# Mutating an antibody against a DUF2521 protein

The target is a DUF2521 domain-containing protein from Bacillales: MGIVMDFREKQRHKQLDSERRALQDLSFTKIEESVHSYFDQYLALVPAAGATGKEMCAEYALESFLLGSSMGRFGFYGEEMGKAFERSKIEFYALLDDFFDFWLFWGSDQESLSELQDVCRKYLYSWWTEGFNASLKRWRLKLH

The starting antibody Fv, with each chain numbered sequentially: VH: QVQLQESGPGLVKPSQTLSLTCSFSGFSFSVSYMSFGWIRQPSGKGLEWLAYIYTLGNELYNPSLKSRLTISKDTSKNQVSLKITSVTAADTAVYFCARRRIGKLDYWGQGTLVTVSS VL: DIQMTQSTSSLSASVGDRVTITCRASQRIKNYLAWYQQKPGKAVKLLIYYASSLQSGVPSRFSGSGSGTDYTLTISSLQQEDFATYFCQQYSRPSYTFGQGTKLEIK

A model of the two together, with the target as the first chain:
Amino acid sequence: MGIVMDFREKQRHKQLDSERRALQDLSFTKIEESVHSYFDQYLALVPAAGATGKEMCAEYALESFLLGSSMGRFGFYGEEMGKAFERSKIEFYALLDDFFDFWLFWGSDQESLSELQDVCRKYLYSWWTEGFNASLKRWRLKLH
Amino acid sequence: QVQLQESGPGLVKPSQTLSLTCSFSGFSFSVSYMSFGWIRQPSGKGLEWLAYIYTLGNELYNPSLKSRLTISKDTSKNQVSLKITSVTAADTAVYFCARRRIGKLDYWGQGTLVTVSS
Amino acid sequence: DIQMTQSTSSLSASVGDRVTITCRASQRIKNYLAWYQQKPGKAVKLLIYYASSLQSGVPSRFSGSGSGTDYTLTISSLQQEDFATYFCQQYSRPSYTFGQGTKLEIK
């Protein structure tokens, strides 16, 4: 009891608590369905990356969901979703670049590379939106 | 309050199976939703990645260890485990578990020493 | 496997010094590189990810740079608590190899 938690330890605990709350709203079934809906044809072309490819798609969905969730309070205070998205735009497009590079890393020689990048963007934005809406709902419920 | 804590046997005889666990406290469902890795460090040497277990439960192993490794999650116990079969003195090391997030290892346990000796 | 080489195993420096630690990959890793700090008796800490991104809670005197195969960790003004061993790790593809480490010691 005599040890005071330092500032960095306190910040780390707050980050983990925030992530825990956001993860309560996440559905693995919905993530898996989304991965199949967006990426089945691309995963079929790289069978050696099948299970690993699905895992990475799920991880990027999680990150985009958490990013959107971090913006939900702005919606609660009256911002339109598009305006709230602009607050996270730099982080969102950095995540998209990483995700697309990951697909290129697995040896995607597909002539539809611009199409794949747009598929990645739409997938991540759908999860950003899910996170934003889930967080907004939790903010509204805490007022009861 | 969130911690990862490794637990292991301390001493293991050559040719036996080394079993390690990583207990995760502070989250009610974090093991189910998280990816983890095992890393080891022989005395006075560098770090060696052993295995990852991904969010959906798929596993990836360091190919240099030739299928001696098994990683698993036990969601009912909030634990991640590693087994290493047919151990030798070369397996003597400090063993770490860590939370993996998009490739990076952002939270580590303090490590547990395992010595392989007759 | 991608080999990670930290050509310097040990550095001596004084508080206040600017310190640079290097890491070379045997192949291009597209900035999927992390830096870790290890002190005896303490959990390993992530400092830098994606070559140059500072992990939350890490002091701003730490910075990362580089691209392709050559990467650098810089400590702009060394503090007493920075004496430790520093490892790089590539995470672009398996086996997610670490450099052998650079021990930073008091001069």

All structures and binding effects here come from computer models, not from measurements.

## The heavy-chain loops and the target's glutamates

The first mutant puts threonine in place of heavy Phe27, asparagine in place of heavy Arg101 and histidine in place of heavy Tyr107. The original rings rest on target Leu16, the tyrosine also meets target Arg12, and the arginine forms salt bridges with target Glu19 and Glu63. The mutant is predicted to bind more weakly than the starting design, our first template. It has no reliable pose, but lost charge pairing is a plausible cause.

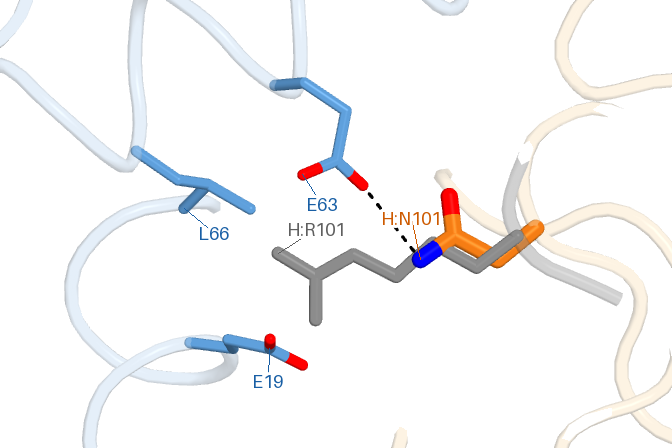
Asparagine (orange) in place of heavy Arg101 (gray), with target Glu19, Glu63 and Leu66 in blue. These views use one predicted model apiece and draw its polar contacts as dashes; some don't hold up in repeat predictions, and the text doesn't count them.

Next come asparagine in place of heavy Tyr54, which lies against target Glu55, and histidine in place of heavy Thr55, which touches target Phe28 and hydrogen-bonds to Glu55 through its backbone. The pair is predicted to be severely damaging. The antibody cannot be placed with confidence, so no new contacts explain why.

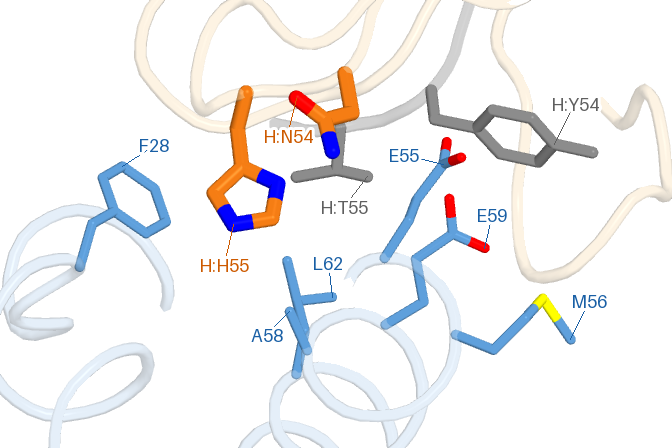
Histidine in place of heavy Thr55 and asparagine in place of heavy Tyr54, near target Phe28, Glu55 and Glu59.

Isoleucine in place of heavy Leu56 is paired with lysine in place of heavy Arg100. The leucine contacts target Glu32, Glu55 and Ala58, and the arginine pairs with target Glu59. This mutant comes out far behind in the prediction, with an uncertain pose. Since charge and hydrophobicity are preserved, shape or reach probably matters at one or both sites.

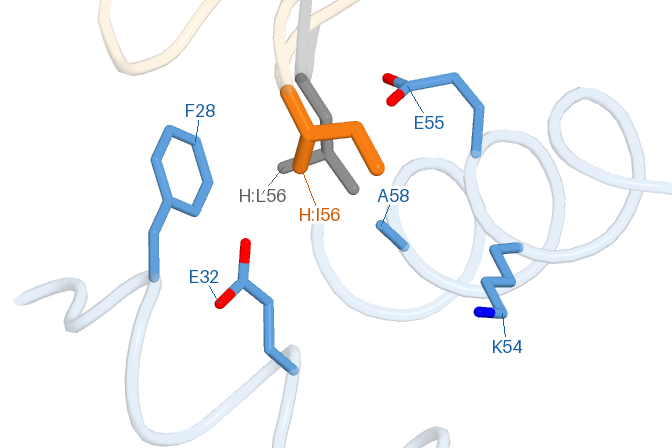
Isoleucine in place of heavy Leu56, beside target Glu32, Glu55 and Ala58.

Another mutant has tyrosine in place of heavy Ser32, which grazes target Phe28, and proline in place of heavy Arg101, the partner of target Glu19 and Glu63. It is predicted to bind much more weakly. No clear pose emerges, though proline removes a positive charge and could also distort the loop.

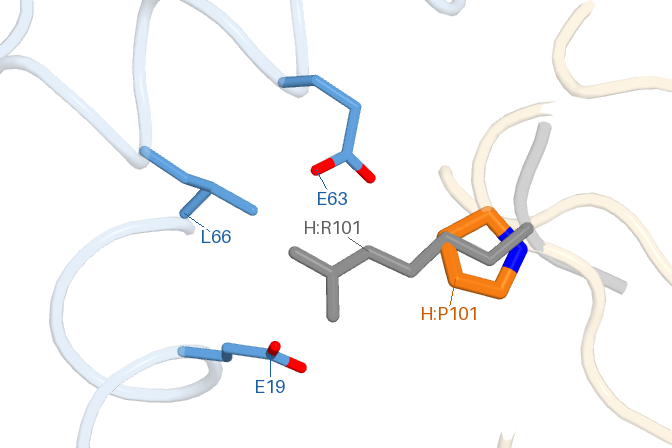
Proline in place of heavy Arg101, with target Glu19, Glu63 and Leu66.

Tyrosine in place of heavy Ser28 and asparagine in place of heavy Gly103 alter positions with no consistent target contact. Together they are predicted to improve binding, and both enter the template. The tyrosine lies against target Arg20, while the asparagine still has no regular partner. A ring covering the arginine's long side chain may explain the gain, but neither mutation is tested alone.

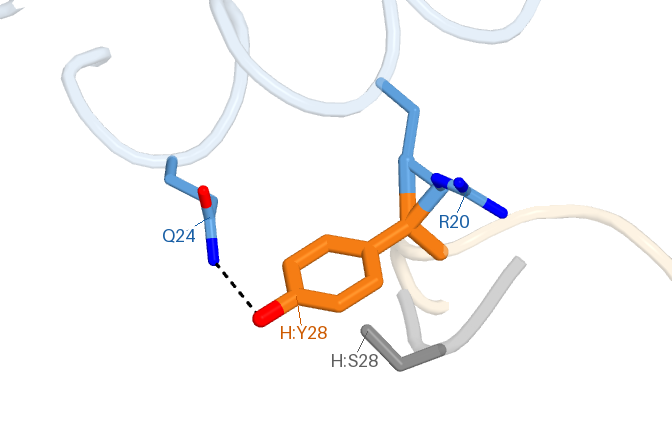
Tyrosine in place of heavy Ser28, near target Arg20 and Gln24.

## Heavy CDR2 and its neighbors

The next mutant carries valine in place of heavy Phe29, asparagine in place of heavy Tyr54 and tyrosine in place of heavy Asn58. The phenylalanine touches target Arg20 and Leu23. The other old residues meet target Glu55, with heavy Asn58 hydrogen-bonding to it and also touching target Ala51. The set is predicted to impair binding greatly. The valine misses target Leu23, and although heavy Asn54 bonds to the backbone of target Glu55, heavy Thr55, Leu56 and Tyr58 lack the earlier hydrogen bonds to that glutamate. The loop's grip has probably loosened.

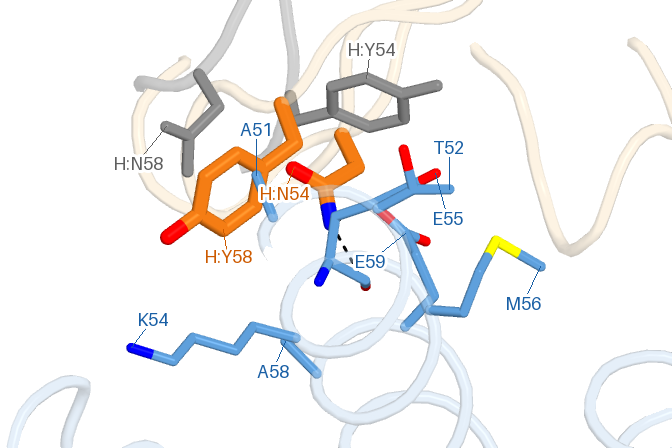
Tyrosine in place of heavy Asn58 and asparagine in place of heavy Tyr54, around target Lys54, Glu55 and Glu59.

Glutamate in place of heavy Asn58 changes the same partner of target Glu55, alongside valine in place of heavy Ile102, which sits on target Tyr60 and Glu63. The mutant comes out behind in the prediction. Valine keeps those contacts, but the side-chain hydrogen bond to target Glu55 disappears, and the neighboring negative charges may repel.

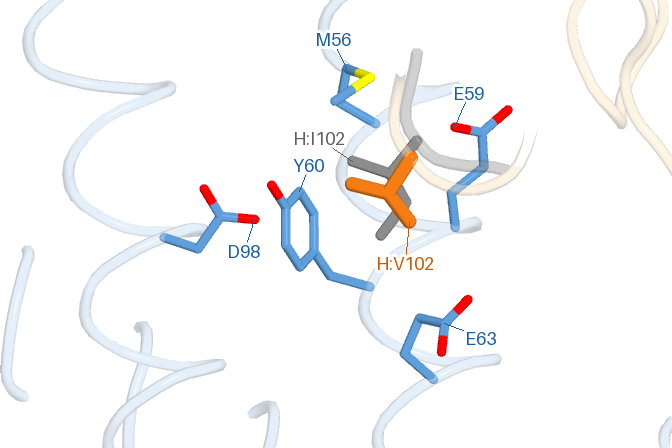
Valine in place of heavy Ile102, with target Glu59, Tyr60 and Glu63.

Lysine goes in place of heavy Thr55, by target Phe28 and Glu55, and glutamine in place of heavy Asp106, which forms a salt bridge with target Arg12. The combination is predicted to be very damaging and yields no dependable pose. Glutamine cannot keep the ion pair, and lysine may fit poorly beside the target's ring.

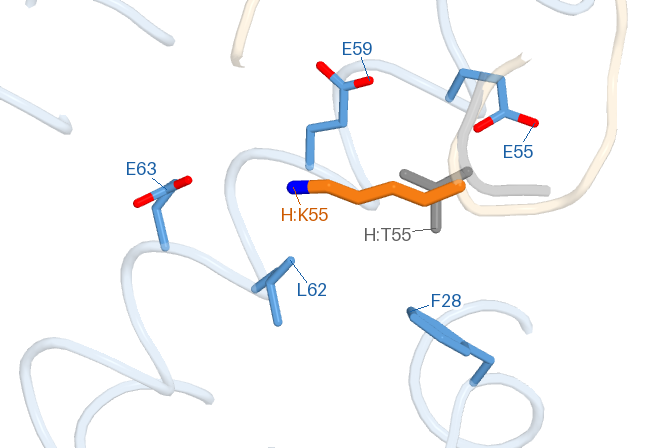
Lysine in place of heavy Thr55, near target Phe28, Glu59 and Leu62.

Tyrosine in place of heavy Phe29 and threonine in place of heavy Tyr54 revisit the contacts with target Arg20 and Leu23, and with target Glu55, respectively. Predicted binding is far weaker. The tyrosine keeps those partners and adds target Glu19. The threonine hydrogen-bonds to target Glu55, but the backbones of heavy Thr55 and Gly57 stop doing so, which may outweigh the gains.

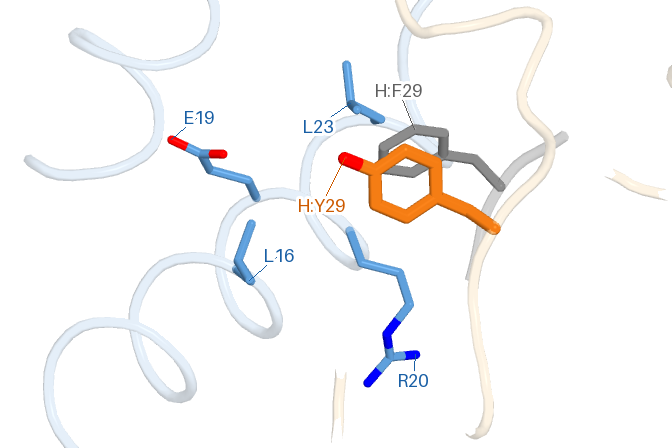
Tyrosine in place of heavy Phe29, beside target Glu19, Arg20 and Leu23.

Next, arginine stands in place of heavy Tyr33, which leans on target Phe28, and aspartate in place of heavy Ser35, which only brushes target Glu59. This mutant falls far behind in the prediction. Its pose is unresolved, but trading away an aromatic contact and setting one acid near another could both be costly.

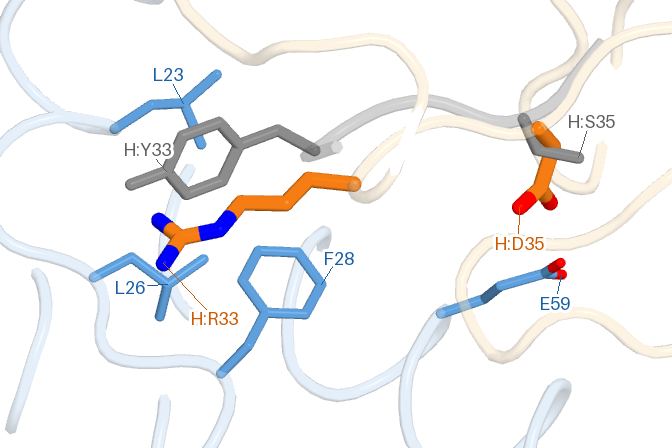
Arginine in place of heavy Tyr33 and aspartate in place of heavy Ser35, with target Leu23, Phe28 and Glu59.

Tyrosine in place of heavy Phe29, on target Arg20 and Leu23, returns with histidine in place of heavy Tyr54, on target Glu55. The pair is predicted to impair binding sharply. Both rings keep those partners and histidine adds target Glu59, while heavy Asn58 loses its backbone bond to target Glu55. Such modest shifts do not readily explain so large a drop.

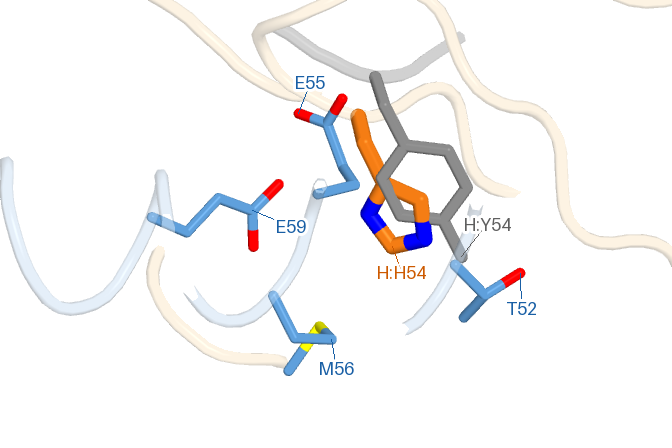
Histidine in place of heavy Tyr54, near target Glu55, Met56 and Glu59.

Valine in place of heavy Tyr33 and leucine in place of heavy Thr55 both change residues that touch target Phe28. The mutant is predicted to bind more tightly and becomes the template. Both new residues retain that contact. Valine adds target Leu23, and leucine reaches target Ala58, Glu59 and Leu62 while keeping the backbone bond to Glu55. The pair seems to cover a hydrophobic patch among the acids more fully.

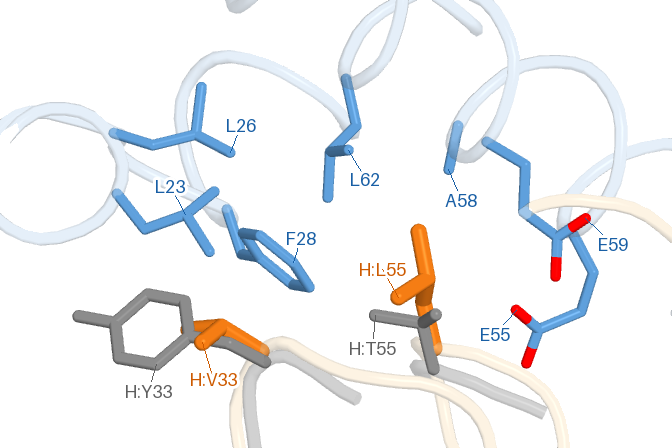
Leucine in place of heavy Thr55 and valine in place of heavy Tyr33, with target Leu23, Phe28, Ala58 and Leu62.

The following mutant has asparagine in place of heavy Ser35, methionine in place of heavy Asn58 and histidine in place of heavy Arg101. The old residues respectively skim target Glu59, hydrogen-bond to target Glu55 and pair with target Glu19 and Glu63. The set is predicted to be highly damaging. Asparagine now hydrogen-bonds to target Glu59 and histidine to Glu63, but the arginine's salt bridges and the side-chain bond to Glu55 are gone. The new bonds probably cannot repay those losses.

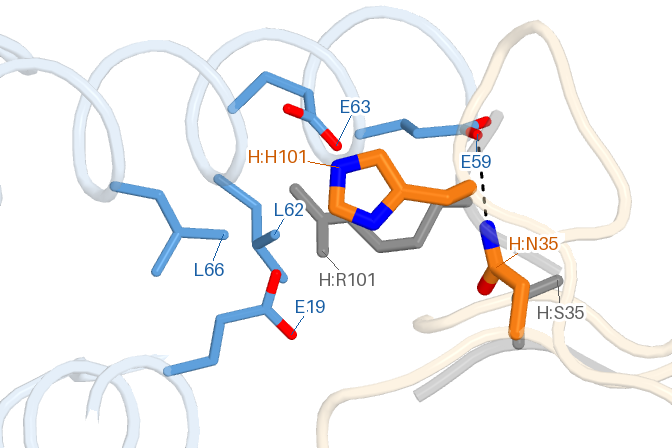
Histidine in place of heavy Arg101 and asparagine in place of heavy Ser35, near target Glu19, Glu59 and Glu63.

## Contacts across the heavy and light chains

Phenylalanine in place of heavy Tyr54 comes with lysine in place of light Tyr32 and phenylalanine in place of light Arg93. In the template, the heavy tyrosine touches target Thr52, Glu55 and Glu59, the light tyrosine hydrogen-bonds to target Asp98 and Asp101, and the arginine rests on target Phe105. The combination is predicted to be advantageous and joins the template.

Heavy Phe54 now meets target Glu55 and Met56, and light Lys32 forms salt bridges with the aspartates. Light Phe93 nestles against target Thr52, Phe102, Phe105 and Trp106. Matching a positive charge to acids and a ring to an aromatic cluster likely helps, though the individual contributions are unknown.

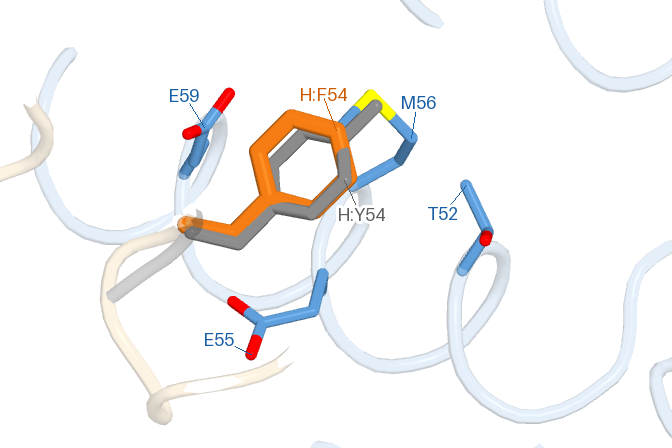
Phenylalanine in place of heavy Tyr54, with target Thr52, Glu55, Met56 and Glu59.

Proline goes in place of heavy Ile102, which contacts target Glu59, Tyr60 and Glu63, and arginine in place of light Lys30, which pairs with target Asp101. The mutations are predicted to be tolerated, with no clear change in binding, so the template stays. The old contacts persist, which may explain the tie, and the arginine's extra salt bridge to target Asp97 brings no evident net gain.

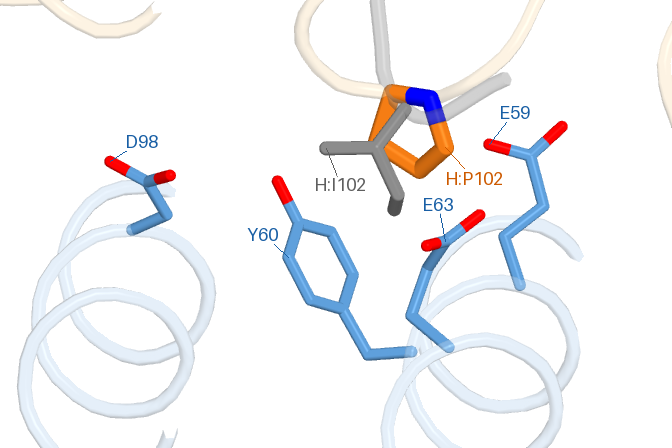
Proline in place of heavy Ile102, beside target Glu59, Tyr60 and Glu63.

Threonine in place of heavy Leu55 and arginine in place of light Phe93 restore the starting residues at the target's Phe28 patch and its aromatic cluster around Phe105. The mutant comes out behind in the prediction. Threonine no longer reaches target Ala58, Glu59 or Leu62, and arginine keeps only target Phe105. This suggests that broader nonpolar packing matters at one site at least.

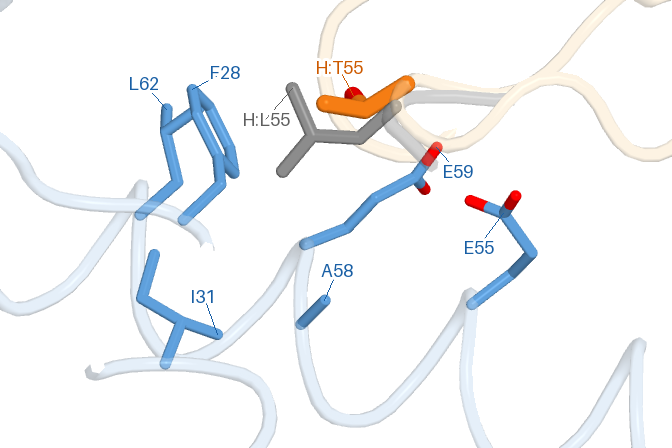
Threonine in place of heavy Leu55, with target Phe28, Ala58, Glu59 and Leu62.

## The whole interface

The best design carries heavy Tyr28, Val33, Phe54, Leu55 and Asn103 with light Lys32 and Phe93, and is predicted to bind far more tightly than the start: VH: QVQLQESGPGLVKPSQTLSLTCSFSGFYFSVSVMSFGWIRQPSGKGLEWLAYIFLLGNELYNPSLKSRLTISKDTSKNQVSLKITSVTAADTAVYFCARRRINKLDYWGQGTLVTVSS VL: DIQMTQSTSSLSASVGDRVTITCRASQRIKNKLAWYQQKPGKAVKLLIYYASSLQSGVPSRFSGSGSGTDYTLTISSLQQEDFATYFCQQYSFPSYTFGQGTKLEIK

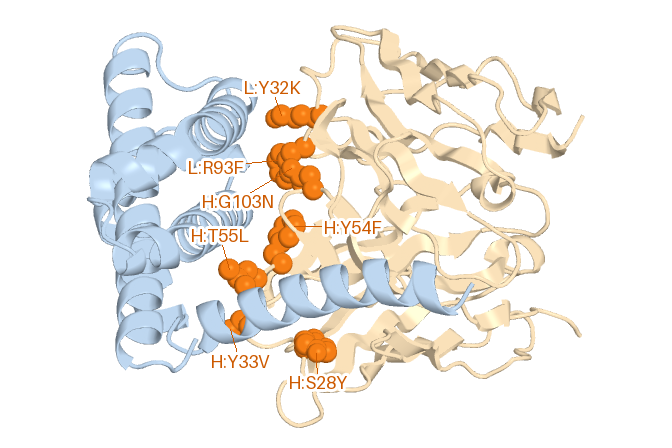
The final complex, with the target pale blue, the antibody pale orange and side chains that differ from the start as orange spheres.

The predictions favor positive charges facing this target's acids. Heavy Arg99, Arg100 and Arg101 serve target Glu19, Glu59 and Glu63, while light Lys30 and Lys32 serve target Asp98 and Asp101. Target Glu55 is held by hydrogen bonds from the backbone of heavy residues 55 to 58 and the side chain of heavy Asn58.

Between the charges, they favor nonpolar packing: leucines at heavy 55 and 56 around target Phe28, phenylalanine at heavy 54 by target Met56, and phenylalanine at light 93 in the aromatic cluster. Rings at heavy 27 to 29 cover target Leu16 and Arg20.

They argue against replacing heavy Arg101 or Asn58, putting small polar residues or histidine at heavy 54, and adding acids beside the target's glutamates. Because every mutant combines changes, each of these preferences remains an inference.